# Designing a minibinder against a Castellaniella phage tail assembly chaperone

The target was a phage tail assembly chaperone from Castellaniella, or possibly one domain of it.

Target sequence: MAIKLEPNPTFRATVTIQPPGDGKPFDIDCEFRHKTTEQRDEFAKSTKNDLDAVREILVGWKDDAVPYSDDVLATLIGNYPSAAVAFVGTYLRELMGARRGN

Starting binder: GEEEKELPEEEKEARAFFFFRIIYQTALDIYDEYRSSDGGEKEEFKSMLLQMIDYLLDLIIEDIEENGGKISEKTEEIRKEAKKLKELVQ

In silico complex, binder last:
């Protein structure tokens, strides 16, 4: 393929969910929707709540035991207050190119 | 009716503050990683942190401009905290 003037519509990233209190963190192998800078600004202005924010950027994830669905996502976000920050934060970090330490 | 393009002002403020809060929390998480790292990783976290803070501050400026120069007390607090965080890292 030649130089891509448009990025792939999605990209993969691992999201780490930190349960509250004494819970062991766990990873989710996610697929995110690519957004241009203009699309990202519109996303920021249109966001209504945690679930809507994550739905705007998350295509799905790979997990044999817990397949992705809108209902499962809603349950996850409801059970883990930090989940939306984890999804959105990982997404923003990937767009900015920062690498998490080891 | 009122289903034009505008939401009630209270709802617009809640939406804007909600996203600013998420970005600020992400910046705080990166700051913790920055403090806990050394060498090249520390420089990478610093760069990402400054970019995240600048992104947040730019979005707040746009929100102020779209709302006739008004800024909510909650958003002003985040703006001040983000600026303090930027100074701590530089």
């Amino acid at each position: 393929m030649a130089i891509k003037l448009e990025p792939n519509p999605t990209f993969r990233a691992t999201v780490t969910i930190q349960p509250p209190g004494d819970g062991k963190p766990f990873d989710i192998d996610c697929e995110f929707r690519h957004k241009t800078t203009e699309q990202r600004d519109e996303f920021a202005k249109s966001t209504k709540n945690d679930l809507d924010a994550v739905r705007e950027i998350l295509v799905g994830w790979k997990d044999d035991a817990v397949p992705y669905s809108d209902d499962v996502l809603a349950t996850l976000i409801g059970n883990y207050p930090s989940a939306a920050v984890a999804f959105v934060g990982t997404y923003l970090r990937e767009l900015m190119g920062a690498r998490r330490g080891n | 009716g009122e289903e034009e393009k505008e939401l009630p002002e209270e709802e617009k403020e809640a939406r804007a503050f909600f996203f600013f809060r998420i970005i600020y929390q992400t910046a705080l998480d990166i700051y913790d990683e920055y403090r806990s790292s050394d060498g090249g990783e520390k420089e990478e976290f610093k760069s990402m942190l400054l970019q995240m803070i600048d992104y947040l501050l730019d979005l707040i400026i746009e929100d102020i401009e779209e709302n006739g120069g008004k800024i909510s007390e909650k958003t002003e607090e985040i703006r001040k905290e983000a600026k303090k965080l930027k100074e701590l890292v530089q």

All structures and binding outcomes here were computed predictions, not measurements.

## Helix 1 and the target surface beneath it

Step 1 changed binder Gln25 to Leu and Ile30 to Thr, where the originals rested on target Val85 and Arg93, respectively. Predicted affinity diminished relative to the starting design, which remained the current lead. Leu25 still met Val85, but Thr30 only grazed Arg93, and binder Met52 lost target Leu92. The shorter, more polar threonine probably covered the arginine's hydrocarbon stem less well.

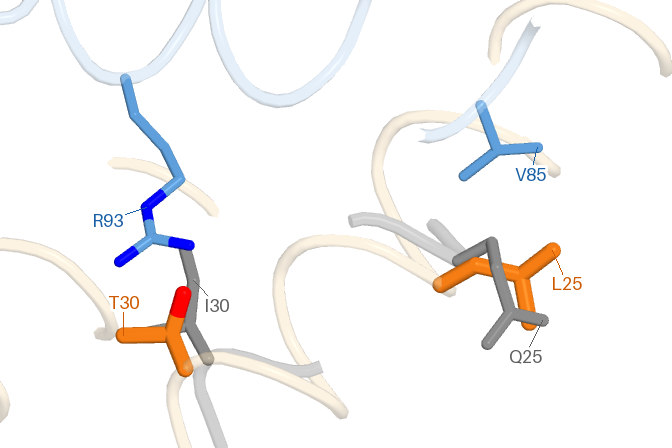
Binder Gln25 to Leu and Ile30 to Thr near target Val85 and Arg93, with old side chains gray, new ones orange and target residues blue. Dashes in these pictures mark polar contacts in a single prediction; the text counts only contacts that most of the models share.

Step 2 changed Arg15 to Gln and Phe19 to Gln. The arginine had lain against target loop residues Thr47 and Lys48, and the phenylalanine against target Phe43 and Ala44. Against the current lead, the variant tied on predicted affinity and was set aside. Gln15 kept only Lys48, while Gln19 kept Ala44 and hydrogen-bonded to Thr47. That bond, and a new contact between binder Leu59 and target Lys45, may have offset the lost packing.

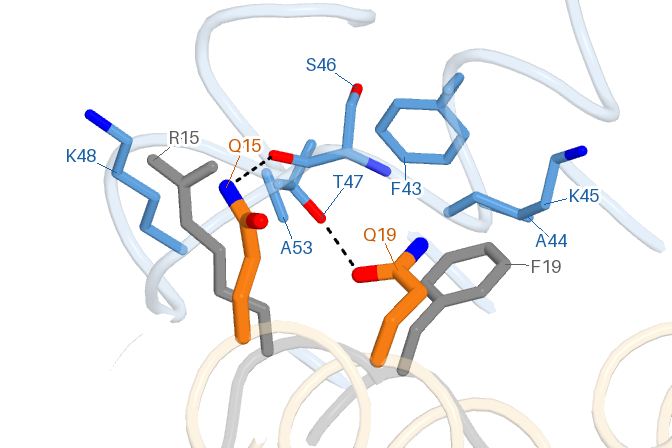
Binder Arg15 to Gln and Phe19 to Gln near target Phe43, Ala44, Thr47 and Lys48.

## Helix 2 and its neighbors around target Leu92, Arg93 and Met96

Step 3 changed Glu33 to Trp and Met52 to Asn. The glutamate had formed a salt bridge with target Arg93, and the methionine had nestled against target Leu92, Arg93 and Met96. The predicted result was a large setback. The complex could not be modelled reliably, so new contacts were unknown. Removing a charge pair and putting a short amide on a greasy patch could each have hurt.

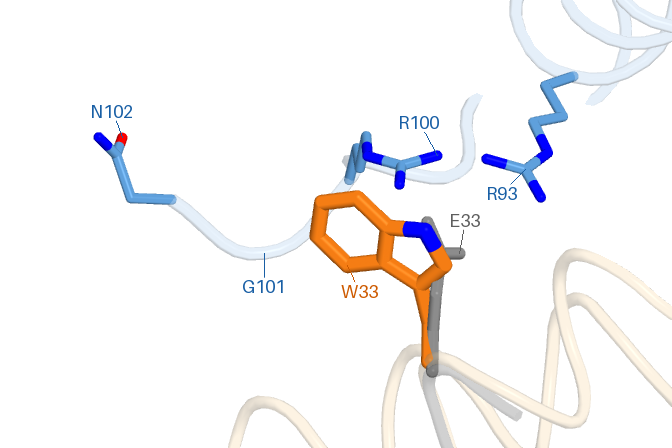
Binder Glu33 to Trp, overlaid on the earlier design's pose, near target Arg93 and Arg100.

Step 4 combined Ile23 to Leu, Met52 to Trp and Glu62 to Lys. Ile23 had brushed target Leu92, beside the patch under Met52, while Glu62 had paired with target Lys45 near the like-charged Asp41. Predicted binding dropped. Leu23 and Trp52 kept the old partners, but Lys62 found none. On helix 1, Phe19 gained target Leu92 while Arg15, Thr26 and Ile30 lost contacts. The bulky tryptophan may have shifted that helix, and the charge reversal cost a salt bridge.

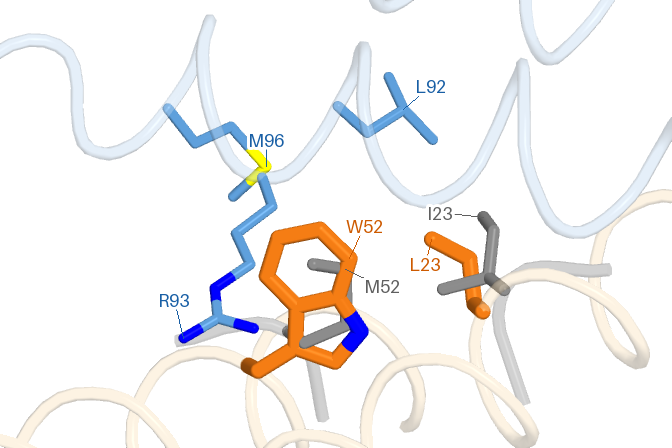
Binder Met52 to Trp and Ile23 to Leu near target Leu92, Arg93 and Met96.

Step 5 paired Met48 to Tyr with Met52 to Trp. Both methionines had touched target Arg93 and Met96, and Met52 also Leu92. The grip on the target was predicted to weaken. Tyr48 hydrogen-bonded to the backbone of Arg93 and reached target Arg100, and Trp52 held its patch. However, binder Ile30 lost Arg93 and Leu59 lost target Ala44, suggesting that the large rings kept neighboring residues from settling.

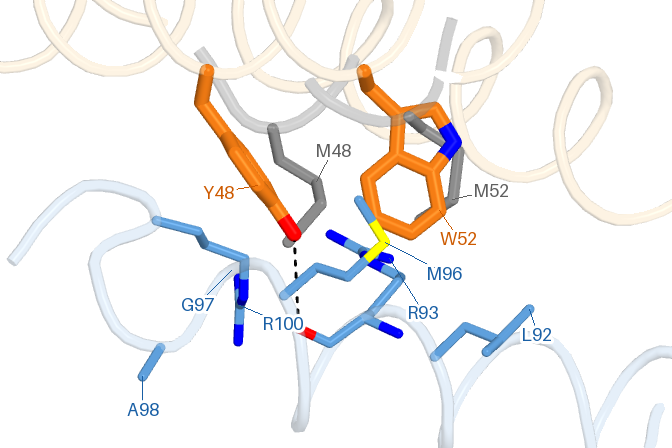
Binder Met48 to Tyr and Met52 to Trp near target Leu92, Arg93, Met96 and Arg100.

Step 6 changed Met52 to Gln and Tyr55 to Gln. These residues had shared target Met96, with the tyrosine also leaning on target Arg40. Predicted affinity fell far below that of the current lead, and no dependable binding arrangement emerged. Amides are poor partners for nonpolar surface, so the pair probably stripped away much of the interface's hydrophobic center.

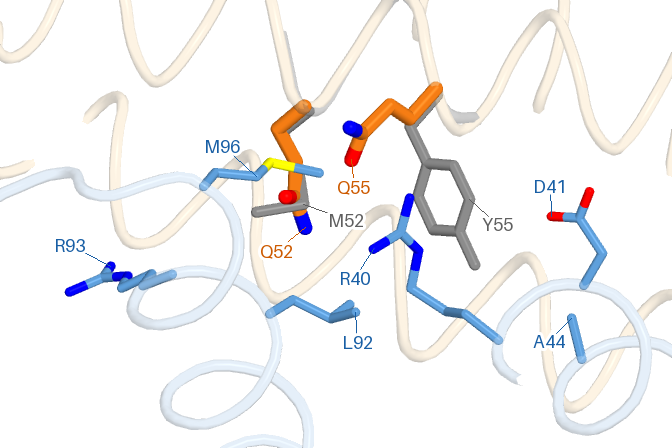
Binder Met52 to Gln and Tyr55 to Gln, overlaid on the earlier design's pose, near target Arg40, Leu92 and Met96.

## The target's Phe43–Ala44 patch and its Arg93–Arg100 region

Step 7 made the replacements Phe19 to Ala, Ile30 to Arg and Glu62 to Asn. The originals had engaged the target at Phe43 and Ala44, at Arg93, and at Lys45, respectively. Against the current lead, the variant lost heavily on predicted affinity. Its placement was too uncertain to read contacts from. Alanine may have left a hollow, Arg30 may have repelled Arg93, and asparagine could not form a salt bridge.

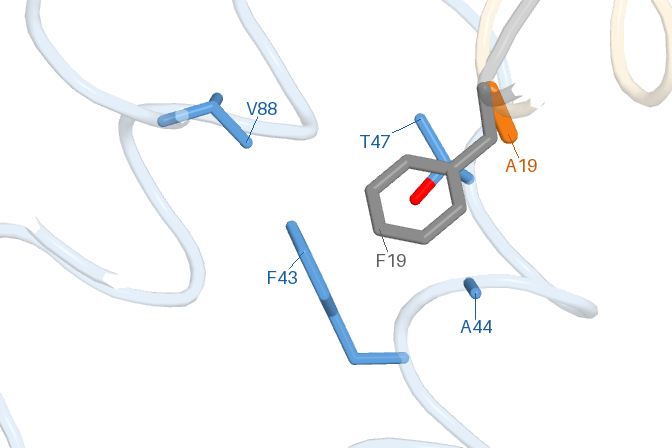
Binder Phe19 to Ala near target Phe43, Ala44, Thr47 and Val88.

Step 8 changed Phe19 to Met and Met48 to Glu. Phe19 had covered target Phe43 and Ala44, and Met48 target Arg93 and Met96. The prediction was an improvement, and this variant became the current lead. Met19 kept both partners, while Glu48 formed salt bridges with target Arg93 and Arg100. Binder Tyr55 gained a hydrogen bond to target Asp41, and Glu62 no longer sat close to that acid, although Leu59 lost Ala44. An acid facing arginines offered a plausible explanation, but neither replacement was tested alone.

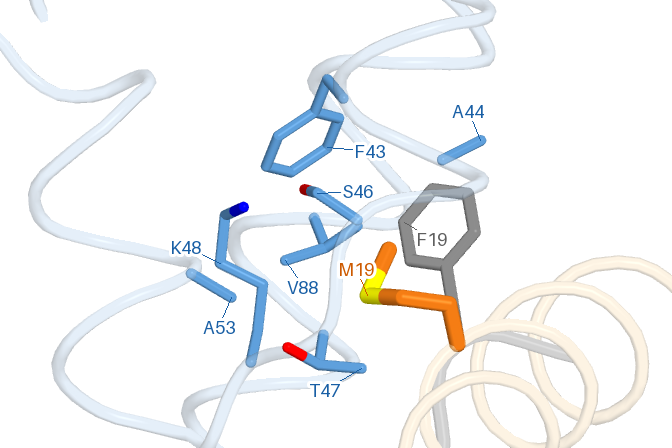
Binder Phe19 to Met near target Phe43, Ala44, Ala53 and Val88.

Step 9 changed Thr26 to Val and Glu48 to Gln. Thr26 had sat against target Gly89 and Arg93, and Glu48 had bridged target Arg93 and Arg100. Modelled binding declined. Val26 preserved the threonine's contacts, whereas Gln48 managed only a hydrogen bond to Arg93. Because glutamine is nearly glutamate's shape, the missing charge was the likelier cause.

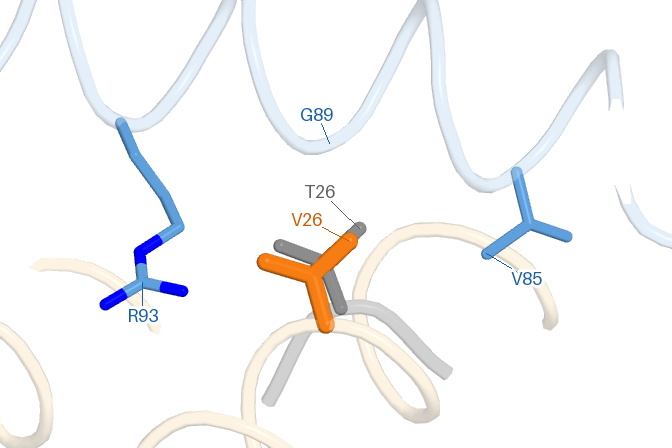
Binder Thr26 to Val near target Val85, Gly89 and Arg93.

Step 10 changed Lys12 to Arg and Met19 to Tyr. Lys12 had skimmed target Thr47, and Met19 had lain on target Phe43 and Ala44. The association was expected to weaken. Arg12 made no lasting contact, and Tyr19 kept the methionine's partners. Farther away, binder Glu48 lost target Arg100 and Tyr55 lost its bond to target Asp41. The rigid ring may have nudged the binder, though the local contacts did not explain the decline.

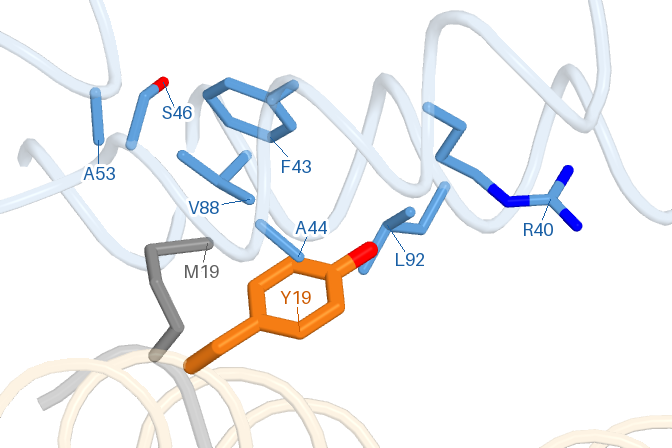
Binder Met19 to Tyr near target Phe43, Ala44, Val88 and Leu92.

## The face toward target Arg40 and the interface rim

Step 11 combined Glu48 to Gln, Tyr55 to Arg and Glu62 to Asp. The glutamates had paired with target Arg93 and Arg100, and with Lys45, respectively. Tyr55 had lain against target Arg40 and Met96, hydrogen-bonding to Arg40 and Asp41. Predicted affinity diminished sharply. Asp62 kept the Lys45 bridge and Arg55 formed one with Asp41, but Gln48 merely grazed target Asn102. The new charge pair apparently could not repay the lost ring packing and arginine bridges.

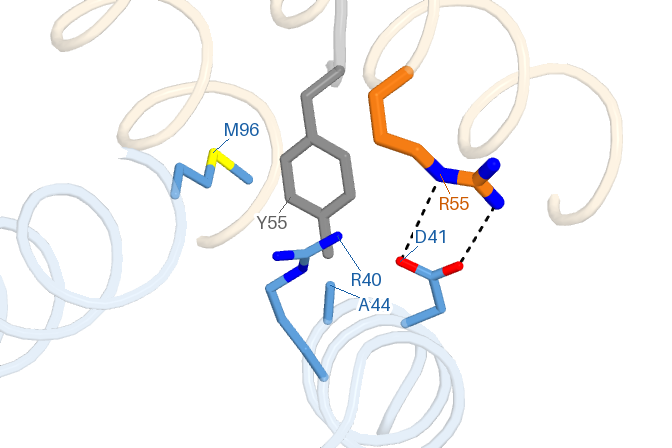
Binder Tyr55 to Arg near target Arg40, Asp41, Ala44 and Met96.

Step 12 changed Glu4 to Gln and Gln25 to Arg. Glu4 lay in a loop with no regular target partner, and Gln25 touched target Val85. The variant tied with the current lead on predicted affinity and was not kept. Gln4 stayed unengaged, and Arg25 still met Val85. Leucine had done so too, suggesting that this contact needed only a stretch of hydrocarbon.

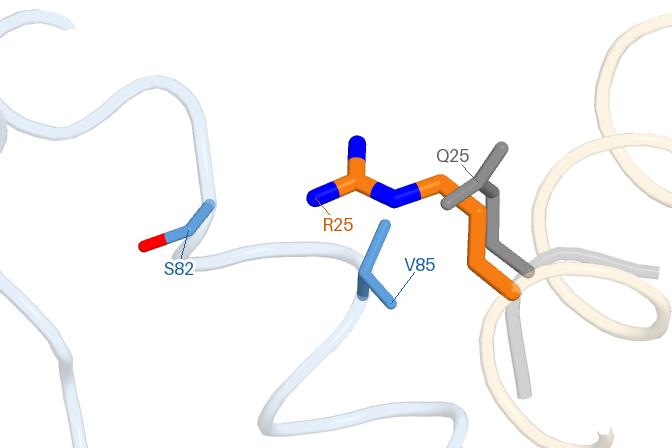
Binder Gln25 to Arg near target Ser82 and Val85.

Step 13 combined Ile23 to Met, Glu48 to Tyr and Tyr55 to Asn. Ile23 had lightly touched target Ala44 and Leu92, Glu48 had held target Arg93 and Arg100, and Tyr55 had spanned target Arg40, Asp41 and Met96. The computed outcome was a severe setback, with no trustworthy model of the complex. As in step 11, the acid at 48 and the ring at 55 vanished together, which probably mattered more than the conservative change at 23.

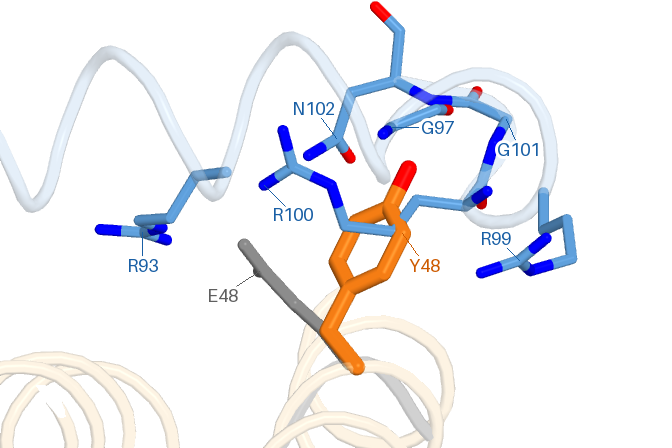
Binder Glu48 to Tyr, overlaid on the earlier design's pose, near target Arg93, Arg99 and Arg100.

Step 14 changed Arg15 to Thr, Ile23 to Val and Asp32 to Glu. Arg15 had touched target Thr47, Ile23 had brushed target Ala44 and Leu92, and Asp32 had no steady partner. Predicted binding stayed level, so the current lead stood. Thr15 met target Lys48, Val23 still brushed Leu92, and Glu32 remained free. Binder Tyr55 gained Leu92 but lost Asp41, and Glu48 lost Arg100. Those polar links therefore seemed dispensable, or else were offset by the new packing.

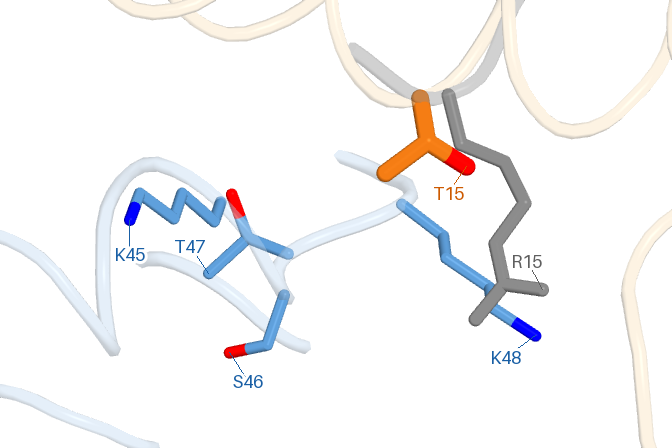
Binder Arg15 to Thr near target Ser46, Thr47 and Lys48.

## The target's Thr47–Asp50 loop and the nonpolar center

Step 15 changed Phe18 to Met and Tyr55 to Phe. Phe18 had covered target Lys48, Asn49, Asp50 and Ala53, while Tyr55 had combined packing against target Arg40 and Met96 with hydrogen bonds to Arg40 and Asp41. The interaction was predicted to strengthen, making this the current lead. Met18 kept only Asn49 and Asp50. Phe55 gave up the hydrogen bonds but added target Ala44 and Leu92, and binder Leu59 regained Ala44. Losing the hydroxyl may have let the ring settle deeper, though Met18 could also have contributed.

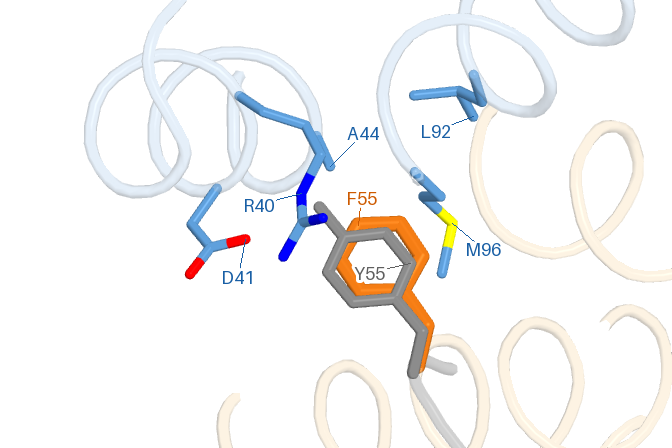
Binder Tyr55 to Phe near target Arg40, Asp41, Ala44, Leu92 and Met96.

Step 16 combined Ala16 to Lys, Glu44 to Gly and Phe45 to Tyr. Binder Ala16 had no stable contact, Glu44 had grazed target Arg99 and Gly101, and Phe45 had grazed target Arg93. Predicted affinity improved, and all these replacements passed into the current lead. Lys16 reached target Thr47, Gly44 made no steady contact, and Tyr45 still only skimmed Arg93. The lysine's longer reach was the visible gain, but its effect was not isolated.

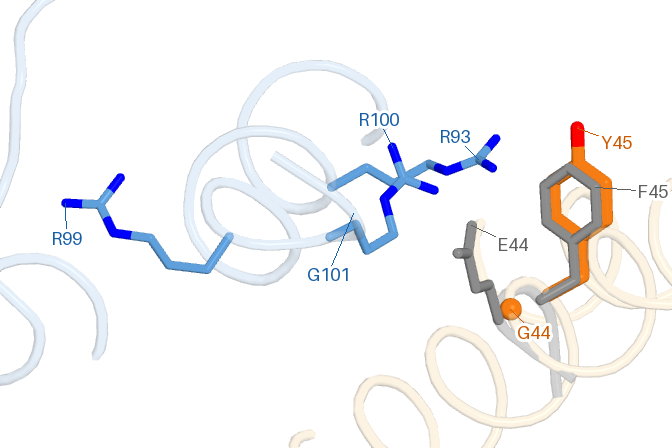
Binder Glu44 to Gly and Phe45 to Tyr near target Arg93, Arg99, Arg100 and Gly101.

Step 17 changed Ile22 to Ala and Met52 to Phe. Ile22 had rested on target Val85 and Val88, and Met52 on target Leu92, Arg93 and Met96. Against the current lead, the variant lost on predicted affinity. Both new residues kept their partners, and binder Met19 and Glu48 gained contacts, but Phe55 lost Leu92 and Met18 lost target Asn49. Alanine probably covered the valines more thinly, while the ring at 52 may have crowded Phe55.

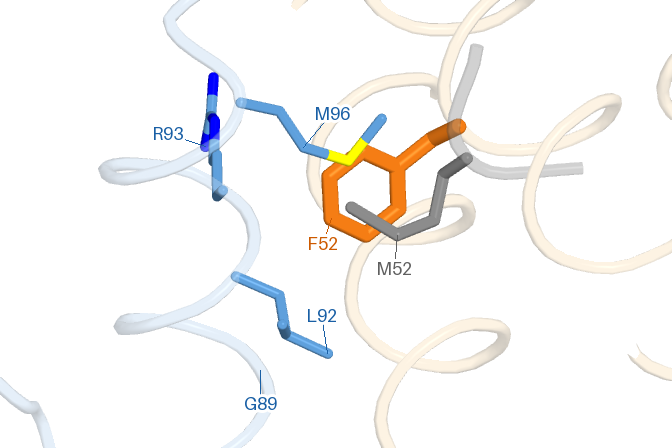
Binder Met52 to Phe near target Gly89, Leu92, Arg93 and Met96.

## The interface as a whole

The best design came from step 16, and its confidently modelled complex was predicted to bind far better than the start. It carried Ala16 to Lys, Phe18 to Met, Phe19 to Met, Glu44 to Gly, Phe45 to Tyr, Met48 to Glu and Tyr55 to Phe.

Final binder: GEEEKELPEEEKEARKFMMFRIIYQTALDIYDEYRSSDGGEKEGYKSELLQMIDFLLDLIIEDIEENGGKISEKTEEIRKEAKKLKELVQ

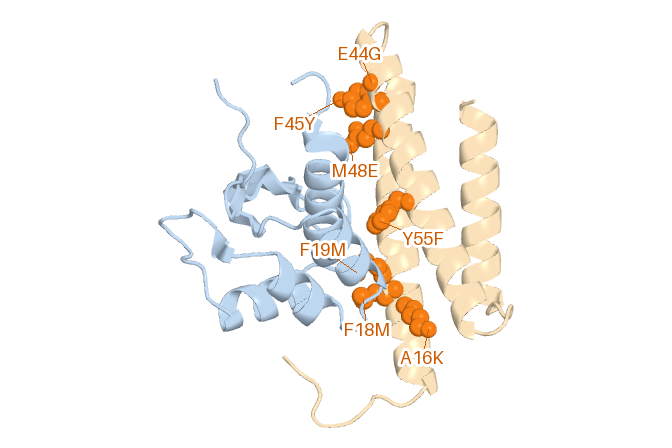
The final complex, with the target pale blue, the binder pale orange and side chains that differ from the start as orange spheres.

Because replacements always came in groups, each position's preference remained an inference. The predictions favored a nonpolar center, with binder Met52 against target Leu92, Arg93 and Met96, and Phe55 spanning target Arg40, Ala44, Leu92 and Met96. Beside it, they favored flexible Met19 over target Phe43 and Ala44, Ile22 on Val85 and Val88, and Ile30 along Arg93.

Around that center, they favored acids facing the target's basic residues: binder Glu33 and Glu48 at Arg93, and Glu62 at Lys45. The Arg100 bridge did not persist in the final model. Binder Lys16 and Met18 suited the target's Thr47–Asp50 loop, and positions 15 and 25 tolerated other polar side chains.

The predictions argued against amides or aromatic rings at binder position 52, amides or arginine at 55, and removing the negative charge at 33, 48 or 62. Alanine at 19 or 22, and threonine or arginine at 30, likewise appeared only in variants predicted to bind more weakly.